An antibody Fv against peptide methionine sulfoxide reductase

A positively charged arginine in a loop, within reach of both antibody chains, is the most distinctive feature of this site on a bacterial peptide methionine sulfoxide reductase. Enzymes of this family repair oxidized methionine. The structures below are all models, and the binding effects are predictions from scoring those modelled interfaces, not measurements.

Target sequence: MASGPKPQYLLRLDELTDGYSVVLYGNKKWGATKTTFTGGRSTKFYAEALDGSDFISLNLYRTRNGPKLKPCEMPAEKVIDFLKNYICFDQP
Starting antibody, heavy then light chain: VH: EVQLVESGGGLVQPGRSLRLSCTTSGFTFSDYTMSWFRQAPGKGLEWVGFIRNKAYGYTAEYAAFVKGRFTISRDDSRSIAYLQMTSLKPEDTAVYYCSRGHPENEADDYWGQGTLVTVSS VL: DILMTQTPLSLSVTPGQPASISCKSSQSLTAFDGKILLYWYLQKPGQSPQLLIYEASNRASGVPERFSGSGSGTDFTLKIRRVEAEDVGVYYCMQVKGSPETFGQGTKVEIK

This is the structural model for those sequences.
């Protein structure tokens, strides 16, 4: 029977709670917002370095032939690297 | 010629298990999402769930009424999809159909003829 | 859940006359890529369902030109320009944008 591995970036996206959070990436703090729709089939993710130097923007949707990663005017490698490498920023 | 043939239906008592098979031919099975639907006698169509292909990790989704009782799986080497049903209830009585999901437009473009499952004491 | 509502639920048509079936969804069926994830199926008496229209307006292979689909957002229509005897059966709209995937109640088309 078939059960394939989930790519790491998808696992990491799923680990974020919906809504706003602060994460570390590239030794910077980032404000990240994750929103899910349509019974979990659509996700919008936006993150911006708090110093204003860079941003990440993507949609992910899971149709029957998904997930389909849709970076917003940036390379897929950029958004995948962010998702694989961010660190959860707990206040203490 | 594209063919999908469901088998494994029959009369079973409540609480029992049954495995349905969807045997396919005439297309590259491993490229397609495979779906299961059901239709209770005299009623409309209802989605049961589907399983994606290898490119999408063989992930599956299920209707809420399944509540963990059914499992969809596939064997790409034999071009067969399965519906494992457990804890069957009278409300599960229906004709069960499999279909393939078109890789571009996501339509259920070919369906099998269906197999009847009757859950009754 | 995305609720799909078909009207009418039953339709009697004189052969050669047009038929029109409405399907309304509780949410927009437009995906992020602009595709409209609305599909029409026909189930003829004693048969399994067959695809008529995909992505709201595209006829599936082998479907006669008398069938057309239209609509966007939440409002969709299937039209049969001239109903023929072979068109009898139950017509279903279906969405695949959200989980669970859902059908309308079906519209039974009969010949007068």
């Amino acid at each position: 029977m078939a059960s394939g591995p989930k790519p790491q970036y998808l696992l990491r996206l799923d680990e974020l709670t919906d809504g706003y959070s602060v994460v570390l990436y590239g030794n910077k703090k980032w404000g990240a917002t994750k929103t899910t729709f349509t019974g979990g089939r659509s996700t919008k993710f936006y993150a911006e370095a708090l110093d204003g130097s860079d941003f990440i923007s993507l949609n992910l949707y899971r149709t029957r032939n998904g997930p389909k990663l849709k970076p917003c005017e940036m390379p897929a490698e950029k958004v995948i690297d962010f998702l694989k490498n961010y660190i959860c920023f707990d206040q203490p | 010629e594209v063919q999908l043939v469901e088998s494994g239906g029959g009369l079973v008592q409540p609480g029992r298990s049954l495995r349905l098979s969807c045997t396919t031919s005439g297309f590259t099975f491993s490229d397609y999402t495979m779906s299961w639907f059901r239709q209770a006698p005299g009623k409309g169509l209802e989605w049961v769930g589907f399983i994606r292909n290898k490119a999408y990790g063989y992930t599956a989704e299920y209707a809420a009424f399944v509540k963990g009782r059914f499992t969809i799986s596939r064997d790409d080497s034999r071009s067969i999809a399965y519906l494992q049903m457990t804890s069957l209830k009278p409300e599960d009585t229906a004709v069960y159909y499999c279909s393939r999901g078109h890789p571009e437009n996501e339509a259920d473009d070919y369906w099998g003829q269906g197999t009847l499952v009757t859950v009754s004491s | 859940d995305i609720l799909m509502t078909q009207t009418p639920l039953s339709l009697s048509v004189t052969p050669g006359q047009p038929a029109s079936i409405s399907c309304k969804s509780s949410q927009s069926l437009t995906a992020f890529d602009g595709k409209i994830l609305l599909y029409w199926y026909l189930q003829k008496p004693g048969q399994s369902p067959q695809l008529l229209i995909y992505e709201a307006s595209n006829r599936a292979s082998g479907v006669p030109e008398r069938f057309s689909g239209s609509g966007s957002g939440t409002d969709f229509t299937l039209k049969i320009r001239r109903v023929e005897a072979e068109d009898v059966g139950v017509y279903y709209c279906m969405q695949v944008k959200g989980s669970p995937e859902t059908f309308g109640q079906g519209t039974k088309v009969e010949i007068k």

Binder residues carry the prefix H: or L: and are numbered sequentially along each chain; residues without a prefix belong to the target. The central arginine is R64. In the starting model, H:D108 and L:E101 form salt bridges with it, while H:F50 and H:R52 lie against it. L:E101 also pairs with R41, as does H:E61. H:Y56 covers N65, G66 and P67, and H:G57 sits by the N-terminal loop at G4. Each step below changes the parent sequence, meaning the best design so far.

Step 1. Problem: L:E101, in CDR-L3, forms salt bridges with R41 and R64. Does the E to Y variant at position L:101 enhance binding of the binder to the target?
Solution: No, it is predicted to reduce binding. The glutamate places a negative charge between two arginines. Tyrosine is neutral, so the loss of that pairing probably accounts for the drop. The new side chain is not placed reliably enough to describe its own contacts. The parent sequence stays as it is.

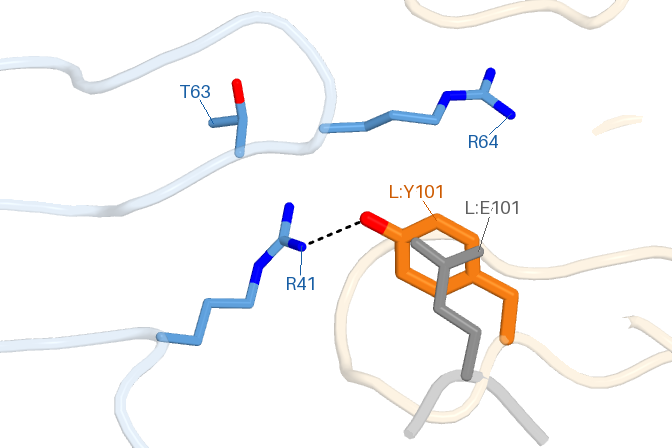
E to Y at position L:101, with target residues R41, T63 and R64. Only one of the repeated predictions is pictured each time, with dashes for its possible hydrogen bonds; the text goes by what most predictions agree on, which may be fewer bonds.

Step 2. Problem: H:G57, in CDR-H2, has no side chain and meets G4 through a backbone-to-backbone hydrogen bond. Does G to W at position H:57 hurt the binder's binding?
Solution: No, it is predicted to help, and by a large margin. The tryptophan lies against K6, P7, L10 and P67, where glycine offers nothing. A broad aromatic surface plausibly suits this largely nonpolar patch. Nearby, L:F32 leaves S42 and N59 for K68 and K70, L:S99 gains G39, and L:K97 loses T38. The edit joins the parent sequence.

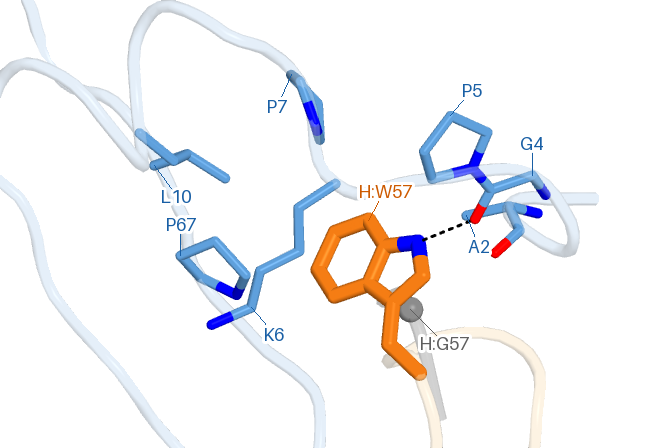
G to W at position H:57, with target residues A2, G4, P5, K6, P7, L10 and P67.

Step 3. Problem: H:H102, in CDR-H3, has only marginal contact with N65 in the current model. Would the H to T variant at position H:102 bind the target less well than the parent sequence?
Solution: No, it is expected to bind about as well. Threonine has the same marginal contact with N65, so a neutral result is unsurprising. Elsewhere H:W57 also reaches P5. The edit is not carried forward.

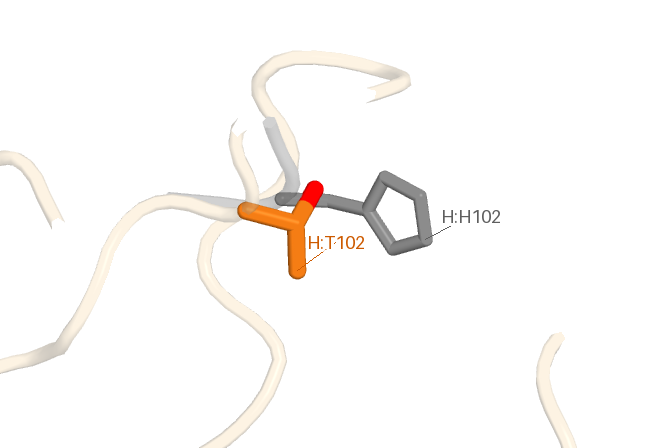
H to T at position H:102, where no target residue is close enough to be drawn.

Step 4. Problem: Three heavy-chain edits arrive together: F to D at position 50 in CDR-H2, and P to L at 103 and E to S at 106 in CDR-H3. Determine whether the variant retains, exceeds, or falls short of the binding of the parent sequence.
Solution: It falls far short in the prediction. In the parent, H:F50 lies on R41 and R64, the backbone of H:P103 hydrogen-bonds to N65, and H:E106 engages T63 and R64. None of the three replacements has a dependable modelled position. Losing the aromatic ring and the glutamate may both matter, but the step cannot divide the blame. The parent sequence is unchanged.

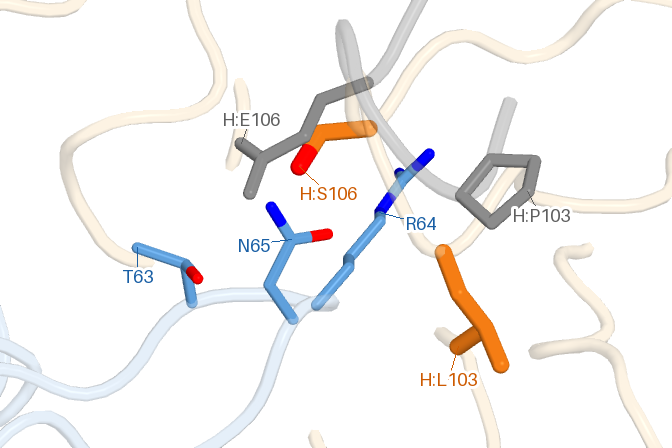
E to S at position H:106 and P to L at position H:103, with target residues T63, R64 and N65.

Step 5. Problem: Two light-chain edits come as a pair: A to R at position 31 in CDR-L1, which has no steady target contact, and V to I at position 96 in CDR-L3, whose backbone hydrogen-bonds to R41. Is the pair harmful or helpful?
Solution: Helpful, apparently: binding is predicted to improve. L:R31 now rests on T63. L:I96 keeps the backbone bond and adds contact with R64, as a slightly larger side chain might. H:W57 gains P5, while H:E106 loses its hydrogen bond to T63. The two edits are not separated here, and both are carried forward.

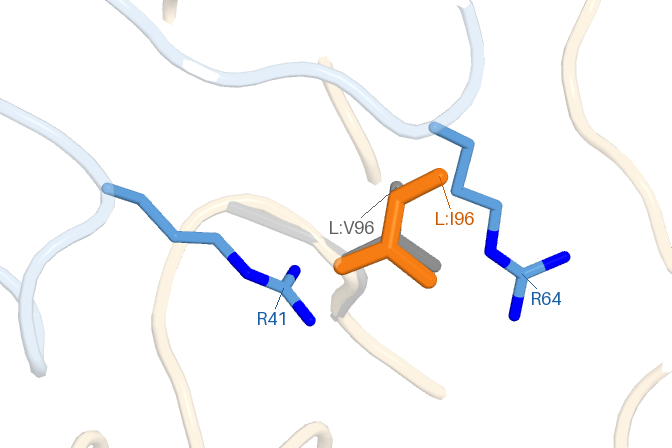
V to I at position L:96, with target residues R41 and R64.

Step 6. Problem: H:W57 now covers P5, K6, P7, L10 and P67, and its side chain hydrogen-bonds to the backbone of G4. Does the W to Y variant at position H:57 enhance binding of the binder to the target?
Solution: No, it is predicted to reduce binding. Tyrosine still touches P5, K6 and P7, and meets G4, but it loses L10, P67 and the hydrogen bond. Its smaller ring system probably covers too little of the patch. Tryptophan stays.

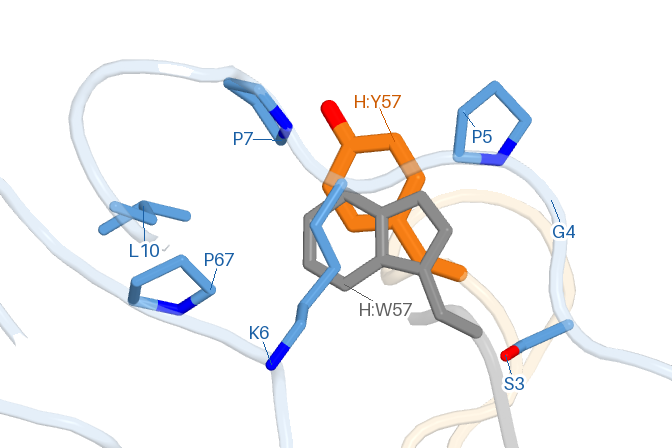
W to Y at position H:57, with target residues S3, G4, P5, K6, P7, L10 and P67.

Step 7. Problem: H:D108, in CDR-H3, forms a salt bridge with R64. Does D to N at position H:108 hurt the binder's binding?
Solution: No, predicted binding is essentially unchanged. Asparagine is nearly the same size and replaces the salt bridge with a hydrogen bond to R64. A polar partner seems to be enough here, even without the full charge. The parent sequence keeps its aspartate.

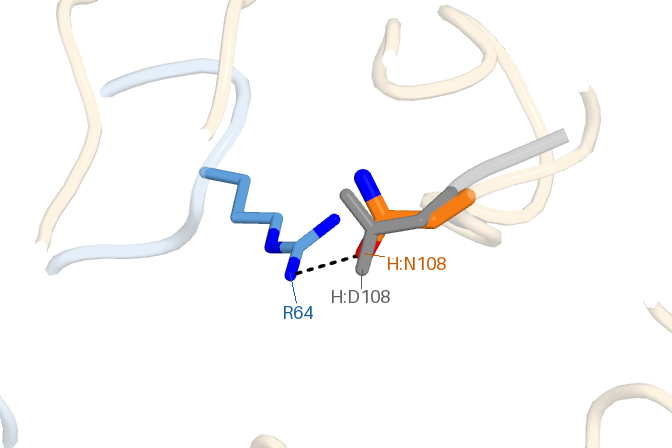
D to N at position H:108, with target residue R64.

Step 8. Problem: H:E106, in CDR-H3, holds R64 through its own backbone, and its side chain hydrogen-bonds to the backbone of R64. Would the E to N variant at position H:106 bind the target less well than the parent sequence?
Solution: Yes, less well, according to the prediction. Asparagine keeps the backbone bond and the contact with R64, but its side chain bonds to N65 instead. It is shorter and uncharged, which may suit this arginine less. L:R31 also moves from T63 to Y61, and L:F32 loses K68. Glutamate stays.

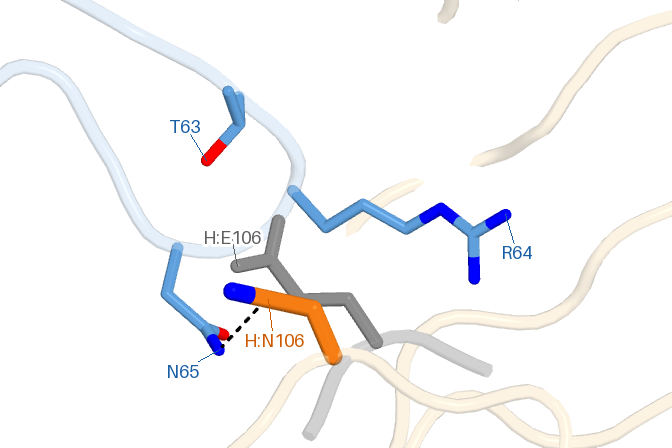
E to N at position H:106, with target residues T63, R64 and N65.

Step 9. Problem: Three edits are combined: W to G at position H:57, I to T at position L:36 in CDR-L1, and I to T at position L:96. Determine whether the variant retains, exceeds, or falls short of the binding of the parent sequence.
Solution: It falls far short, as modelled. H:G57 has no steady contact left where tryptophan covered the N-terminal loop. L:T96 keeps its backbone bond to R41 but loses R64, and position L:36 has no steady target contact before or after. Losing the large aromatic is a likely contributor, though the shares remain unresolved. None of the edits is kept.

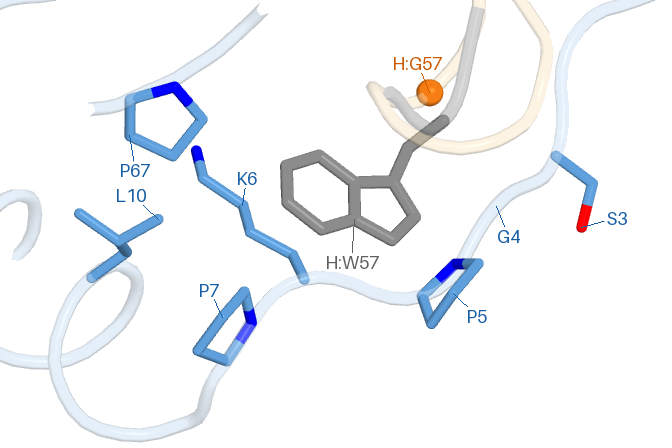
W to G at position H:57, with target residues S3, G4, P5, K6, P7, L10 and P67.

Step 10. Problem: Three heavy-chain edits are made at once: R to H at position 52 in CDR-H2, and P to F at 103 and E to T at 106 in CDR-H3. Is the combination harmful or helpful?
Solution: Harmful, apparently, with a large predicted loss. In the parent, the H:R52 side chain hydrogen-bonds to the backbone of T63 and R64, and H:E106 holds R64. The model gives no trustworthy placement for any replacement. Losing these polar links could explain the result, but no single edit can be singled out. The parent sequence stands.

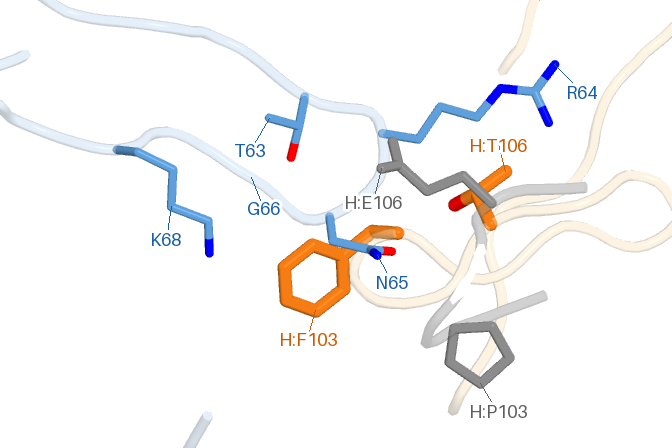
E to T at position H:106 and P to F at position H:103, with the variant laid onto the earlier design's pose and target residues T63, R64, N65, G66 and K68.

Step 11. Problem: H:T59, in CDR-H2, has only slight contact with K6. Does the T to Y variant at position H:59 enhance binding of the binder to the target?
Solution: No, it is predicted to reduce binding greatly. The tyrosine finds a contact of its own on R62, but its neighbors lose theirs: H:T33 its bond to the backbone of R64, H:F50 its contact with R64, and H:R52 its bond to the backbone of T63. The added bulk probably disturbs the surrounding fit. Threonine stays.

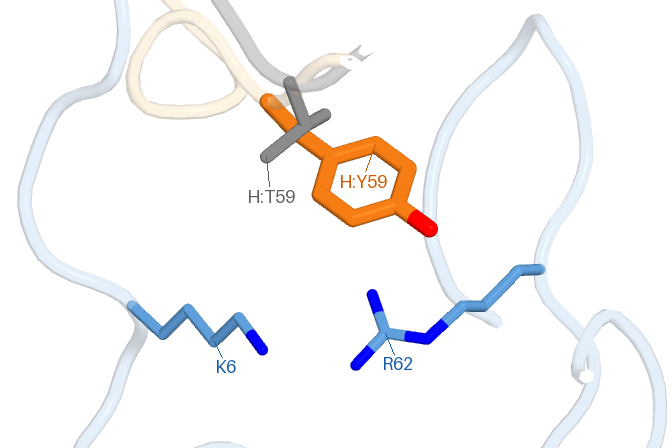
T to Y at position H:59, with target residues K6 and R62.

Step 12. Problem: Three edits are joined: F to Y at position H:50, R to L at position L:31, and G to T at position L:98 in CDR-L3. Does the combination hurt the binder's binding?
Solution: Yes, it is predicted to hurt binding badly. H:Y50 keeps R64 but loses R41. L:L31 moves from T63 to Y61, and L:T98 now lies on T38. Meanwhile L:I96 loses its backbone bond to R41, and L:S99 loses its backbone pairing with T38. H:E106 gains T63 and K68, evidently without making up the difference. The cause cannot be assigned to one edit, and none is kept.

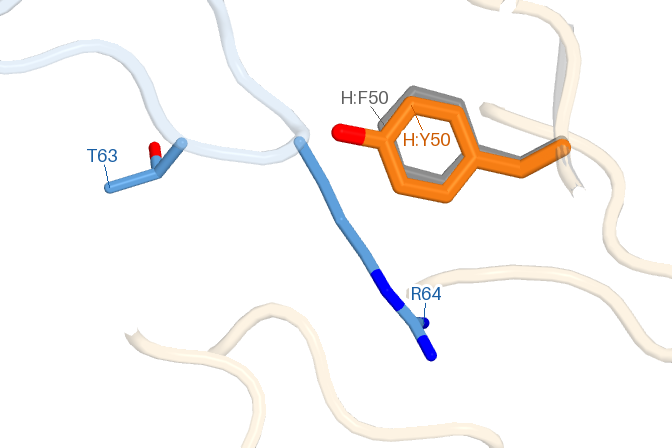
F to Y at position H:50, with the old binder laid onto the new pose and target residues T63 and R64.

Step 13. Problem: H:Y56, in CDR-H2, lies against N65, G66 and P67, and its side chain hydrogen-bonds to the backbone of N65. Would the Y to N variant at position H:56 bind the target less well than the parent sequence?
Solution: No, it is predicted to bind better. Asparagine keeps the hydrogen bond but gives up the broader contact. The listed contacts therefore show what is preserved, not why binding should improve. The edit joins the parent sequence.

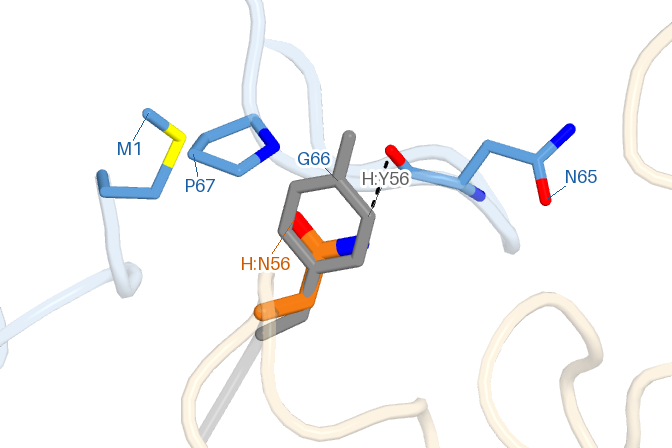
Y to N at position H:56, with target residues M1, N65, G66 and P67.

Step 14. Problem: H:F50 lies against both R41 and R64. Determine whether the F to R variant at position H:50 retains, exceeds, or falls short of the binding of the parent sequence.
Solution: It falls far short in the prediction. The new arginine still touches R64, but it brings a positive charge close to two target arginines. Repulsion between like charges is the probable reason. H:N56 gains G66, while L:F32 loses T63. Phenylalanine stays.

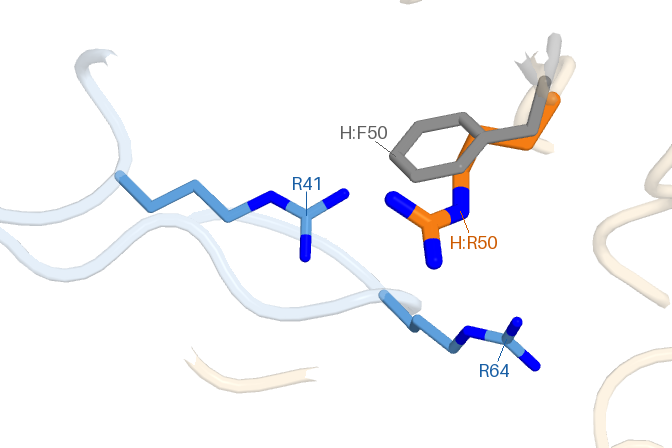
F to R at position H:50, with target residues R41 and R64.

Step 15. Problem: Three edits are combined: G to V at position H:101 and P to R at position H:103, both in CDR-H3, and F to Y at position L:32 in CDR-L1. Is the combination harmful or helpful?
Solution: Helpful, apparently: the model predicts better binding. H:V101 gains a nonpolar contact with R64, which glycine hardly meets. H:R103 keeps the backbone bond to N65. L:Y32 stays on Y61, K68 and K70 but leaves T63. H:T33 and H:H102 also gain hydrogen bonds to N65, while H:W57 loses its bond to G4. The gain belongs to the set, and all three edits are carried forward.

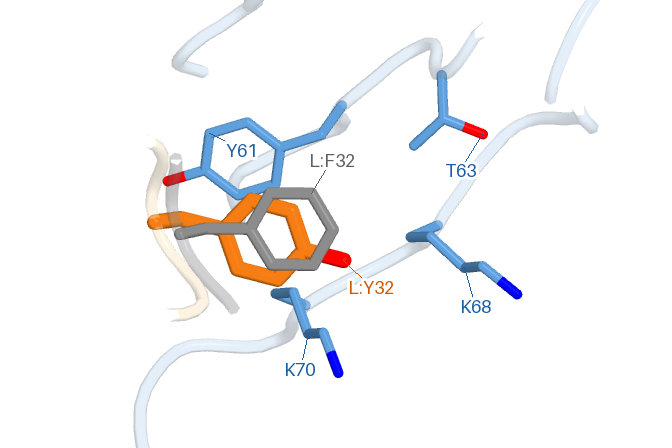
F to Y at position L:32, with target residues Y61, T63, K68 and K70.

Step 16. Problem: L:I96 hydrogen-bonds to R41 through its backbone and rests on R64. Does the I to V variant at position L:96 enhance binding of the binder to the target?
Solution: No, predicted binding is unaltered. Valine, a similar nonpolar side chain, keeps both contacts. H:S35 gains a hydrogen bond to R64, but H:R52 comes close to the like-charged R41. Isoleucine stays in the parent sequence.

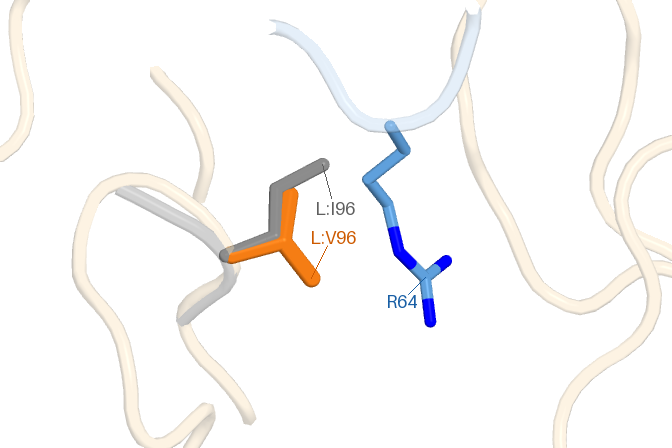
I to V at position L:96, with target residue R64.

Step 17. Problem: H:A107, in CDR-H3, makes only faint contact with R64. Does A to G at position H:107 hurt the binder's binding?
Solution: No, predicted binding is essentially unchanged. Glycine's contact is just as faint, so little is lost with the small methyl group. H:W57 recovers its bond to the backbone of G4, with no evident benefit. Alanine stays.

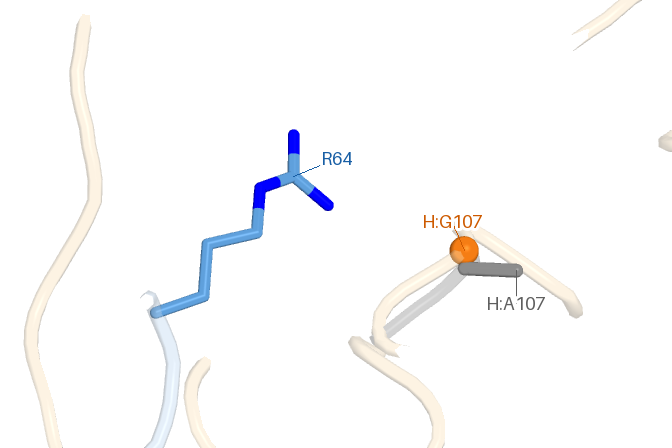
A to G at position H:107, with target residue R64.

The best design overall is therefore the parent sequence left by step 15. It carries Y56N, G57W, G101V and P103R in the heavy chain, and A31R, F32Y and V96I in the light chain. It is predicted to bind far better than the starting antibody.

Final antibody, heavy then light chain: VH: EVQLVESGGGLVQPGRSLRLSCTTSGFTFSDYTMSWFRQAPGKGLEWVGFIRNKANWYTAEYAAFVKGRFTISRDDSRSIAYLQMTSLKPEDTAVYYCSRVHRENEADDYWGQGTLVTVSS VL: DILMTQTPLSLSVTPGQPASISCKSSQSLTRYDGKILLYWYLQKPGQSPQLLIYEASNRASGVPERFSGSGSGTDFTLKIRRVEAEDVGVYYCMQIKGSPETFGQGTKVEIK

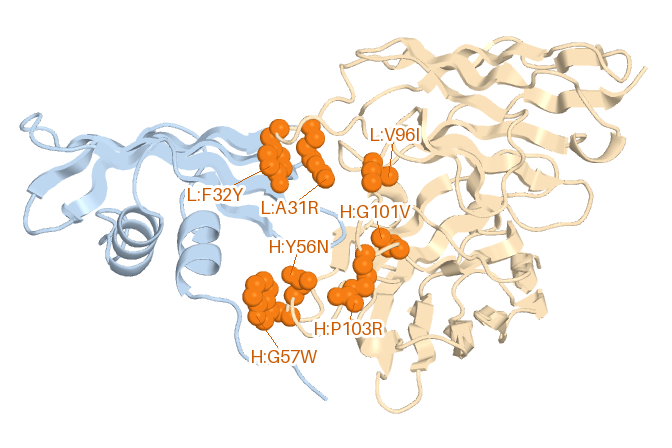
The whole final complex, with the target pale blue, the binder pale orange, and the side chains that differ from the start shown as orange spheres.

What does this target want from a binder? The predictions favor a large aromatic at H:57 to cover P5, K6, P7, L10 and P67. Tryptophan does better there than tyrosine, and far better than the original glycine.

Around R41 and R64, they favor negative charge at L:101 and H:106. Tyrosine at the first and asparagine at the second each weaken predicted binding on their own. H:108 is more forgiving, since aspartate and asparagine score alike. H:50 favors phenylalanine: arginine alone is strongly disfavored, while aspartate and tyrosine fail only in combinations, so their own effects stay uncertain. Keeping arginine at H:52 looks prudent, though its only replacement was also tested in a group.

Smaller side chains suit some places. Asparagine is favored over tyrosine at H:56, and threonine over tyrosine at H:59. At L:96, isoleucine and valine are equivalent in the final setting. H:102 and H:107 tolerate the single changes tried.

The main things to avoid are a positive charge at H:50, the loss of the acidic groups at L:101 and H:106, and added bulk at H:59. Positive charge is not excluded everywhere, because arginines at L:31 and H:103 arrive in combinations predicted to help, although their individual contributions remain unknown.